Our target is HPr, a small phosphocarrier protein of the bacterial sugar phosphotransferase system. The site we care about covers part of its beta sheet and the neighbouring loops.

Here is the HPr sequence: MPERVVTVVPEDGLHARPASKFVETANEFDAEVQVGHIDDNPVNAASMLAVTGLAVTCGDDVQVRAEGPDADAALDELTRILSTPEEDL

And here is our starting antibody Fv: VH: EVQLVQSGAEVKKPGASVKVSCKASGYTFTFGTMHWVRQAPGQGLEWIGGISPNRGKTKYRRKFQGRVTMTADTSTSTVYMELSSLRSEDTAVYYCTRRVPGDGYLGWAYWGQGTLVTVSS VL: DVQVTQSPSSLSASVGDRVTITCRSSQSLRSSSSFNTLSWYLHKPGKAPQLLIYGASNRASGVPDRFSGSGSGTDFTLTISSLQPEDFATYYCLQQYSSPSTFGQGTKVEIK

In silico complex, binder last:
């Protein structure tokens, strides 16, 4: 099962513009994508309400899991967003 | 390279407190969680808790709740674990540990050298 | 809390032996929303633990290929295909599926 752990770099964490970019990007893939804090239940990465409800901030570690035909591509792009400084998004 | 350097061995009496430090280098200190793990003589490894330095967010194993406090000092890139009301059972080697910084995996690849805390009358 | 139990607690083996250690979780680590967060560590007296396997089956950087991990759900296995002198140590599994993170009780691998 494809999954990644990444430290969140954008200053706003998974709120505001970084969250919008993350959720919009997750919706572009056919794979089902989940994101969550380590050792917590993950949420649907394609849901803005669910993602912002995680209260992820800059410096937090998160786990991203994807299932589907384009799962690896989804993980690559989504973890890239999470590890990209906000000014470069 | 990531390095975790801990403070030196401590000898304490029952009822006292001990504060162990872990100085981190080689990565952005506020990124990720620092965990503390101990091993008492003849026993296995035991997770105590962890701290996320970016906001000082902590999680503690229930058996230590109320006796352990973890803090972080971003100006010195150092985390601390303080254990109070010490008992002889708290005699152990204490380790700080963390995963690979950035994009990677969850397993704890980096460990401090360990700090022996001895609690004796 | 999720508990993990290792078997055996200790074993004696010779260089070149195939060694198998199991780790059993009190709850499935594979739920509909789960990430597979079981790891294996090697620990020698006087040294810090060393990560061997993460995500149940992936070797950490620099770990020899004689170490392999397998399993899912509740049953996980660490295998050493041909035991070397440096492999005499105590081995621990760790679950990070659910807080608190919990280690197995350890398996001591001793020279026969």
């Amino acid at each position: 099962m494809p999954e990644r752990v990444v430290t969140v770099v954008p200053e706003d964490g998974l709120h505001a513009r970084p969250a919008s970019k993350f959720v919009e990007t997750a919706n572009e893939f056919d794979a089902e994508v989940q994101v969550g804090h380590i050792d917590d239940n993950p949420v649907n990465a394609a849901s803005m309400l669910a993602v912002t409800g995680l209260a992820v901030t800059c410096g937090d570690d998160v786990q991203v899991r994807a299932e589907g035909p384009d799962a690896d591509a989804a993980l690559d792009e989504l973890t890239r967003i999470l590890s990209t400084p906000e000014e470069d998004l | 390279e990531v390095q975790l350097v801990q403070s030196g061995a401590e000898v304490k009496k029952p009822g006292a407190s001990v504060k162990v430090s872990c100085k981190a280098s080689g990565y952005t200190f506020t990124f990720g969680t620092m965990h503390w793990v101990r091993q008492a003589p003849g026993q296995g490894l035991e997770w105590i808790g962890g701290i996320s330095p970016n906001r000082g967010k902590t999680k503690y194993r229930r058996k230590f709740q109320g006796r352990v406090t973890m803090t972080a000092d971003t100006s010195t890139s150092t985390v601390y674990m303080e254990l109070s009301s010490l008992r002889s059972e708290d005699t152990a080697v204490y380790y700080c540990t963390r995963r690979v910084p950035g994009d990677g995996y969850l397993g704890w690849a980096y460990w401090g050298q360990g700090t022996l805390v001895t609690v004796s009358s | 809390d999720v508990q993990v139990t290792q078997s055996p607690s200790s074993l004696s083996a010779s260089v070149g032996d195939r060694v198998t250690i199991t780790c059993r979780s009190s709850q499935s680590l594979r739920s509909s929303s789960s990430f597979n967060t079981l790891s294996w560590y090697l620990h020698k007296p006087g040294k810090a633990p060393q990560l061997l396997i993460y995500g149940a089956s992936n070797r950490a950087s620099g770990v020899p290929d004689r170490f392999s991990g397998s399993g899912s759900g509740t049953d996980f296995t660490l295998t050493i295909s041909s035991l070397q002198p440096e492999d005499f140590a105590t081995y621990y599994c760790l679950q990070q599926y659910s807080s608190p993170s919990t280690f197995g009780q350890g398996t001591k691998v001793e020279i026969k």

I number each chain sequentially, without an antibody numbering scheme, and mark the antibody's residues VH or VL. Nobody has measured binding here; every structure and effect comes from a prediction. Each step is compared with the working design, the best one so far.

We begin with VH G104A, in CDR-H3. The mutation is predicted to compromise affinity severely. The glycine makes a backbone-to-backbone hydrogen bond with V5, on a strand of HPr, and with alanine the model finds no reliable way to dock the antibody. I infer that even a methyl group is awkward where backbones come so close. We keep the glycine.

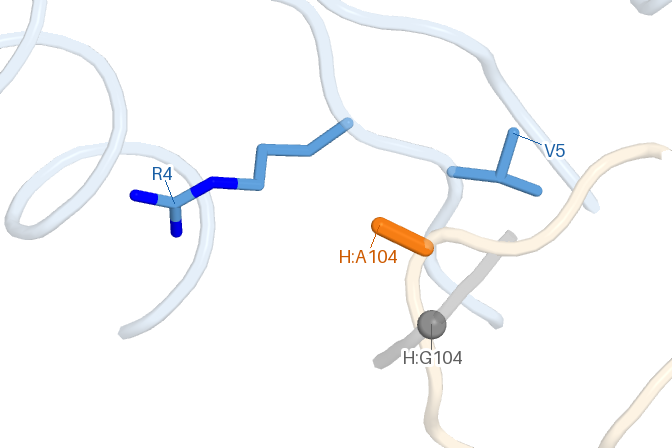
VH G104A laid onto the earlier pose, with the old residue in gray, the new in orange, and HPr R4 and V5 in blue. Only one of the repeated predictions is pictured each time, with dashes for its possible hydrogen bonds; the description keeps to bonds found in a majority of the models.

Next is VL Q96L, in CDR-L3, and the model flags a possible large loss of affinity. The glutamine only grazes HPr D39, yet leucine leaves the complex uncertain. So faint a contact doesn't explain the result.

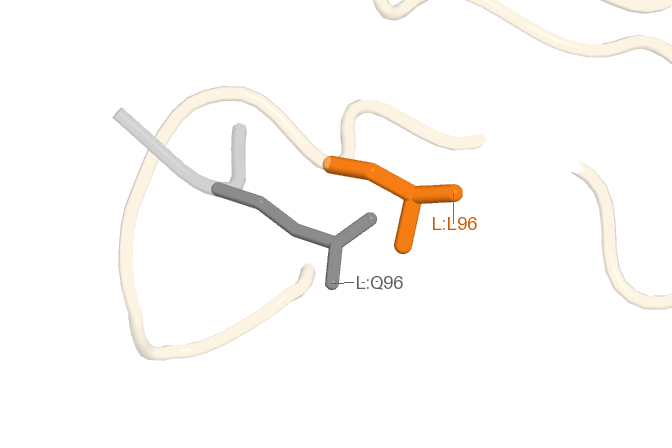
VL Q96L, with no HPr residue near enough to be drawn.

Now VH F31P + VH G104T. Predicted binding deteriorates sharply. VH F31, in CDR-H1, lies against HPr T7, V9, C58 and G59, while VH G104 bonds to HPr V5. The variant cannot be placed with confidence. Proline gives up a broad aromatic surface and threonine adds bulk beside the strand, but we can't divide the blame.

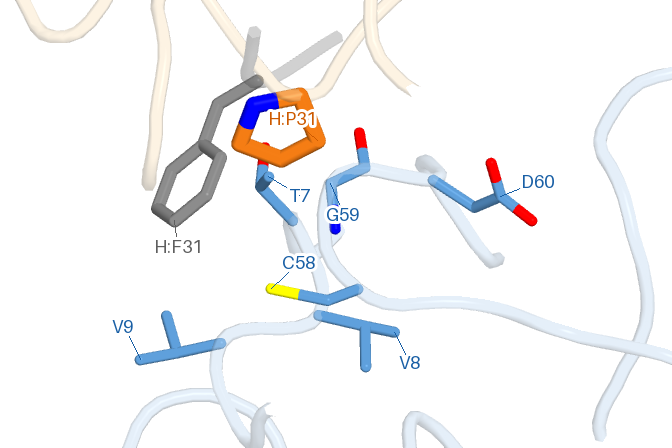
VH F31P laid onto the earlier pose, beside HPr T7, V9, C58 and G59.

The VH K59N mutation, in CDR-H2, is expected to cost a great deal of affinity. The lysine forms a salt bridge with HPr D39, and with asparagine no convincing complex emerges. A shorter, neutral side chain probably cannot replace that charge pairing.

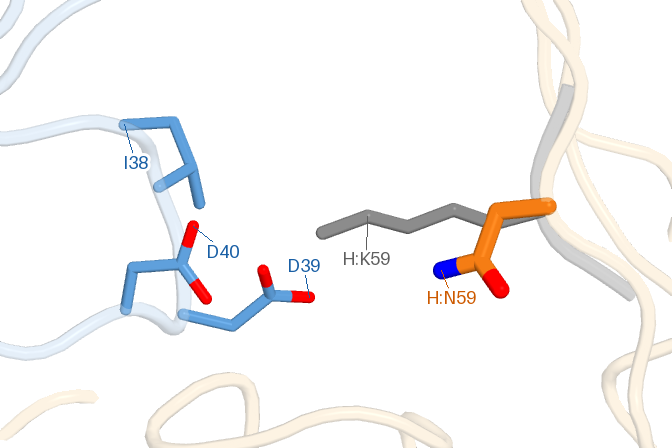
VH K59N laid onto the earlier pose, near HPr I38, D39 and D40.

Back in CDR-H3, VH G102Q is flagged for a possible steep drop in computed affinity. The glycine skims HPr V5, V6 and T7; the glutamine variant has no dependable placement. Perhaps the loop needs glycine's small size or flexibility to run along this strand.

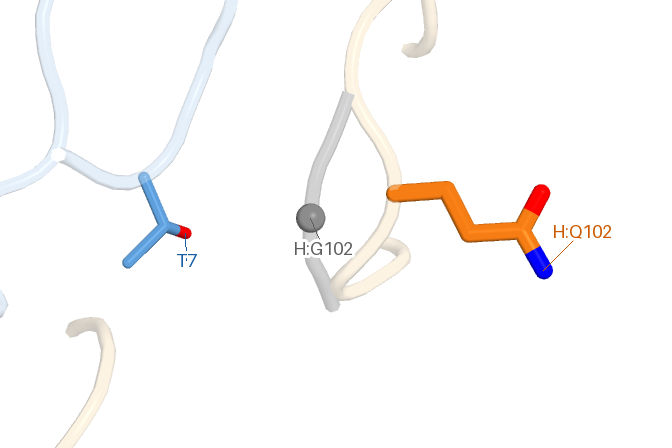
VH G102Q, shown with HPr T7.

After VH Y105D, in the same loop, modelled binding is much poorer. The tyrosine only brushes HPr V5, but with aspartate the docking becomes uncertain. The ring may help shape the loop, though the contacts can't tell us.

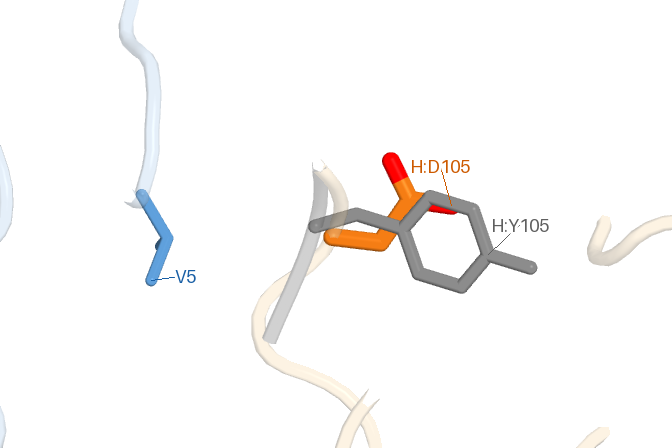
VH Y105D, shown with HPr V5.

Take VH G32Y + VH D103L. Together they are predicted to weaken affinity greatly. VH G32, in CDR-H1, shares a backbone hydrogen bond with HPr G59, and VH D103 lightly touches HPr R4, V5, V6 and T79. The model cannot settle on a complex for the variant. Tyrosine might crowd that backbone contact, but this step doesn't isolate it.

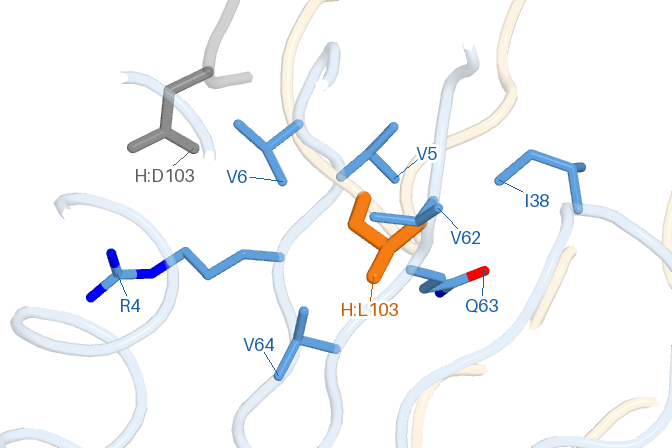
VH D103L laid onto the earlier pose, with HPr residues including R4, V5 and V6.

With VH G104I, the prediction flags a possible major loss of affinity. Glycine bonded to the backbone of HPr V5, whereas isoleucine, like alanine, gives no trustworthy pose. That fits a position with little tolerance for side chains. Our working design is still the starting one.

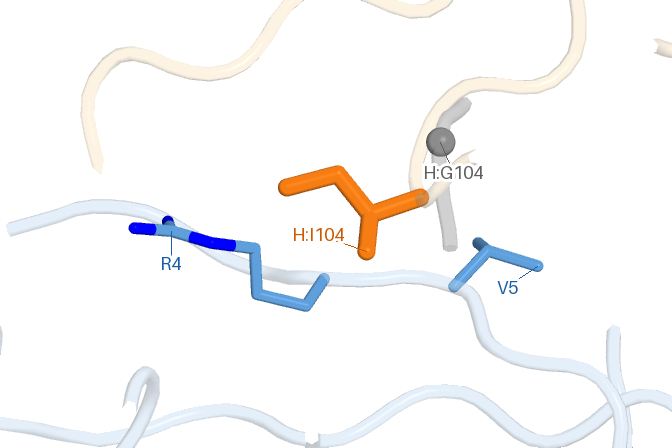
VH G104I, shown with HPr R4 and V5.

Now VL N36S + VL Y97G, in CDR-L1 and CDR-L3. Predicted binding improves greatly. At VL 36, serine grazes HPr E3 just as asparagine did. At VL 97, tyrosine brushed HPr D39, and glycine brushes both I38 and D39. Elsewhere, VH D103 gains a salt bridge with HPr R4 and a hydrogen bond to HPr T79. Smaller side chains may let the antibody settle differently, but the local contacts don't explain the gain, and neither change can claim it alone. Both enter the working design.

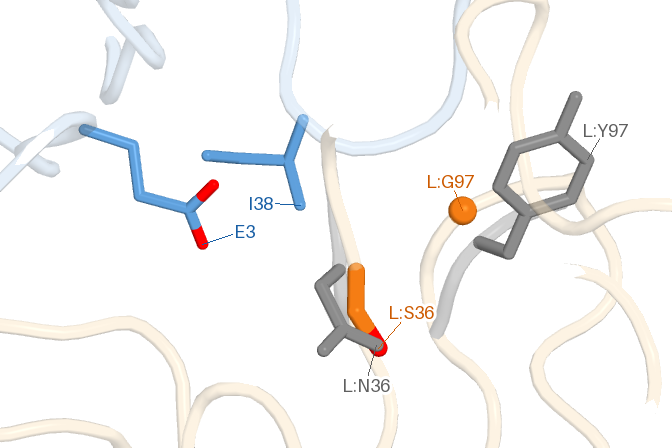
VL N36S + VL Y97G, shown with HPr E3 and I38.

On that background, the VH G104T mutation is predicted to lower affinity. Threonine keeps the backbone bond to HPr V5 and even rests against HPr R4, while VH K59 gains contact with HPr D39. But VH G102 loses a backbone bond that the working design makes to HPr T7, and VH D103 loses its hold on HPr R4 and V6. So a side chain can fit, apparently at its neighbours' expense. Glycine stays.

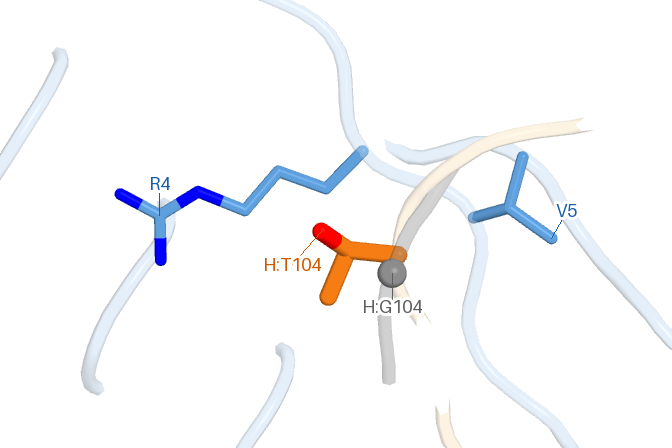
VH G104T, shown with HPr R4 and V5.

For VH N54M, in CDR-H2, the model flags a possible gain in affinity. Asparagine made hydrogen bonds to HPr D60 and the backbone of HPr C58. Methionine instead lies against C58, and VH L106 slips off HPr V5. Why would giving up hydrogen bonds help? Polar groups must shed water to pair, so a nonpolar contact may be the better bargain here. We carry this change forward.

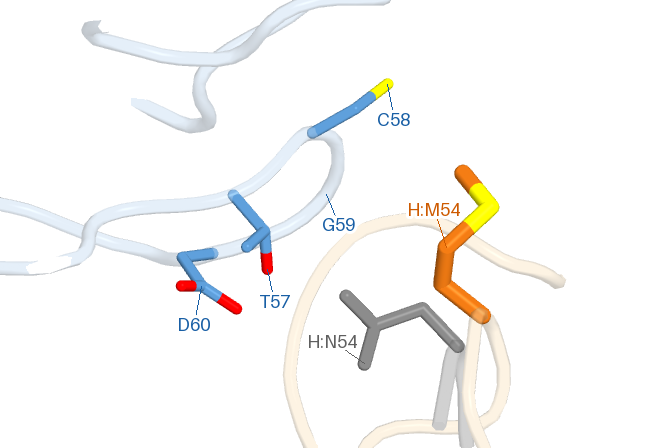
VH N54M, shown with HPr T57, C58, G59 and D60.

After VH G104V + VL S99N, computed binding falls off badly. The glycine bonded to HPr V5, and the serine, in CDR-L3, sat against HPr D39. The variant has no reliable docked structure. Earlier steps make me suspect the valine, but the asparagine may contribute too. We keep neither.

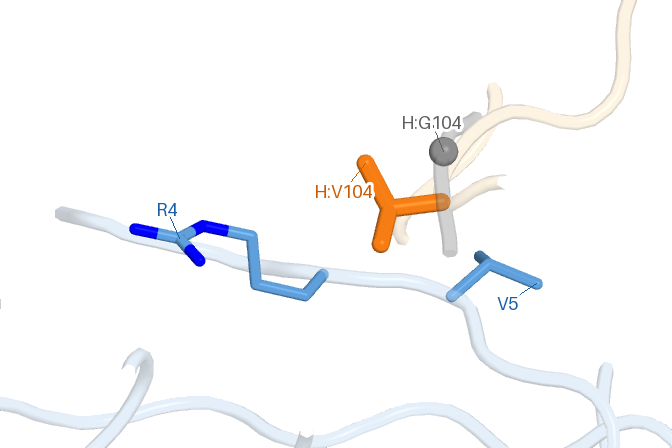
VH G104V, shown with HPr R4 and V5.

The pair VH G32N + VL F35Y is expected to compromise affinity heavily. In the working design, VH G32 bonds to the backbone of HPr G59, and VL F35, in CDR-L1, leans on HPr E3. Afterwards, the antibody's placement is uncertain. Both replacements of VH G32 have fared poorly, but each had a partner, so the case for glycine is only suggestive.

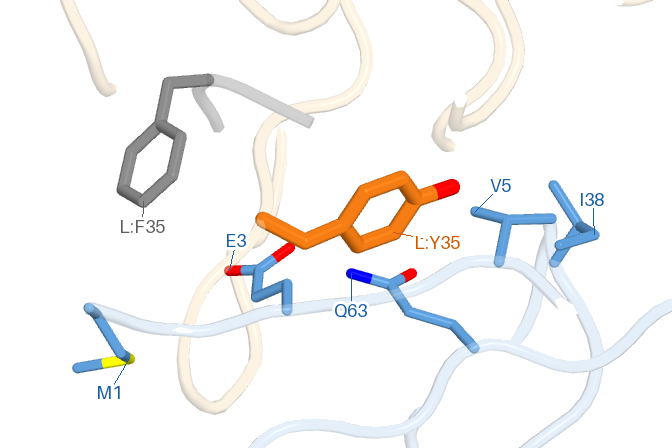
VL F35Y laid onto the earlier pose, with HPr M1, E3, V5, I38 and Q63.

Consider VH D103A, in CDR-H3. The flag here is a possible rise in predicted affinity. Alanine keeps the contact with HPr V6 but gives up the salt bridge to R4 and the hydrogen bond to T79. Meanwhile CDR-L1 engages: VL R30 forms a salt bridge with HPr E3, and VL S31 and VL S34 make backbone hydrogen bonds to HPr R65. My reading is that the smaller residue allows a shift worth more than the aspartate's own bonds. Alanine joins the working design.

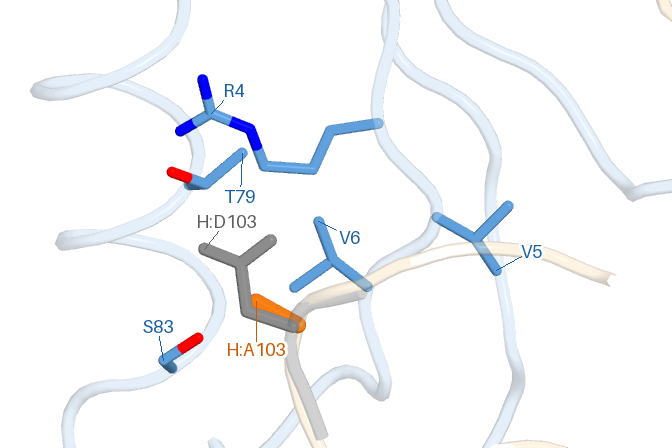
VH D103A, shown with HPr R4, V5, V6, T79 and S83.

After VH F31L + VH L106I, modelled binding weakens. Where phenylalanine covered HPr T7, V9, C58 and G59, leucine covers only T7. In CDR-H3, isoleucine meets HPr V5 and I38, as leucine does in the working design. VH K57 gains a hydrogen bond to HPr T57, but VL R30 loses its salt bridge to HPr E3, and VL S99 its backbone bond to HPr D39. The missing ring seems the likelier cause, though it isn't tested alone. We drop both changes.

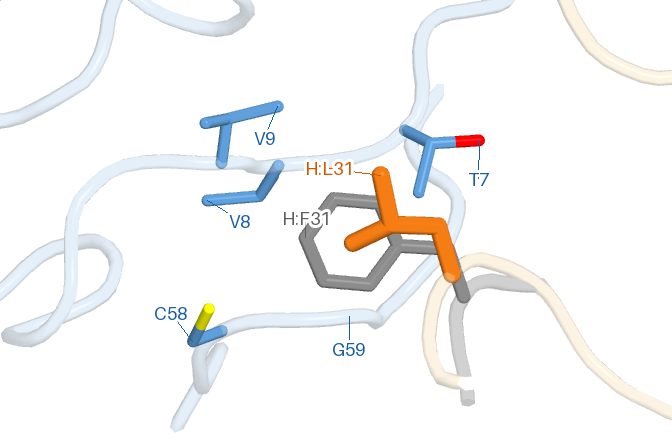
VH F31L, shown with HPr T7, V8, V9, C58 and G59.

The best design, then, carries VH N54M + VH D103A + VL N36S + VL Y97G. It is predicted to bind far better than the start, with a confidently modelled interface.

Here is its sequence: VH: EVQLVQSGAEVKKPGASVKVSCKASGYTFTFGTMHWVRQAPGQGLEWIGGISPMRGKTKYRRKFQGRVTMTADTSTSTVYMELSSLRSEDTAVYYCTRRVPGAGYLGWAYWGQGTLVTVSS VL: DVQVTQSPSSLSASVGDRVTITCRSSQSLRSSSSFSTLSWYLHKPGKAPQLLIYGASNRASGVPDRFSGSGSGTDFTLTISSLQPEDFATYYCLQQGSSPSTFGQGTKVEIK

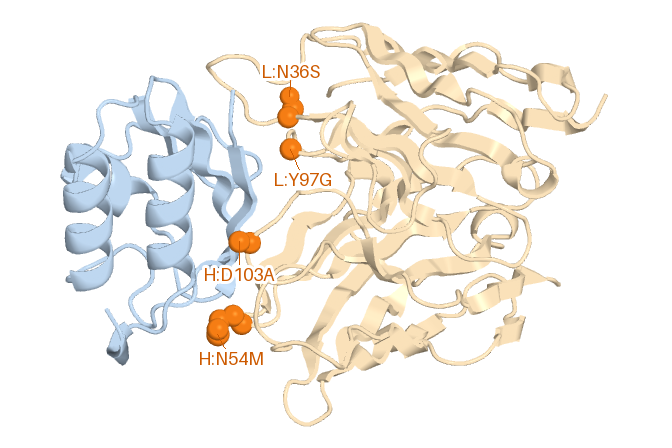
The whole final complex, with HPr in pale blue, the antibody in pale orange, and side chains that differ from the start as orange spheres.

So what does HPr want from a binder? The predictions favor a CDR-H3 that pairs with its strand through the backbone, with VH G102 on HPr T7, VH G104 on HPr V5, and a small, neutral VH A103 between them. They favor nonpolar cover nearby: an aromatic VH F31 over HPr T7, V9, C58 and G59, and VH M54 against C58. In the best model, VH L106 also meets HPr V5 and I38, and VL F35 lies on the patch around HPr P42 and Q63.

Positive side chains answer the target's acids: VH K59 pairs with HPr D39, VH R99 with HPr D61, and VL R30 with HPr E3, although only the lysine was tested. Small residues at VL 36 and VL 97 are favored as a pair.

What the predictions most consistently discourage is a side chain at VH 104. They also argue against glutamine at VH 102 and against losing the lysine at VH 59, and more tentatively against replacing VH F31 or VH G32. And as VL Q96 and VH Y105 show, a residue that hardly meets the target is not necessarily free to change.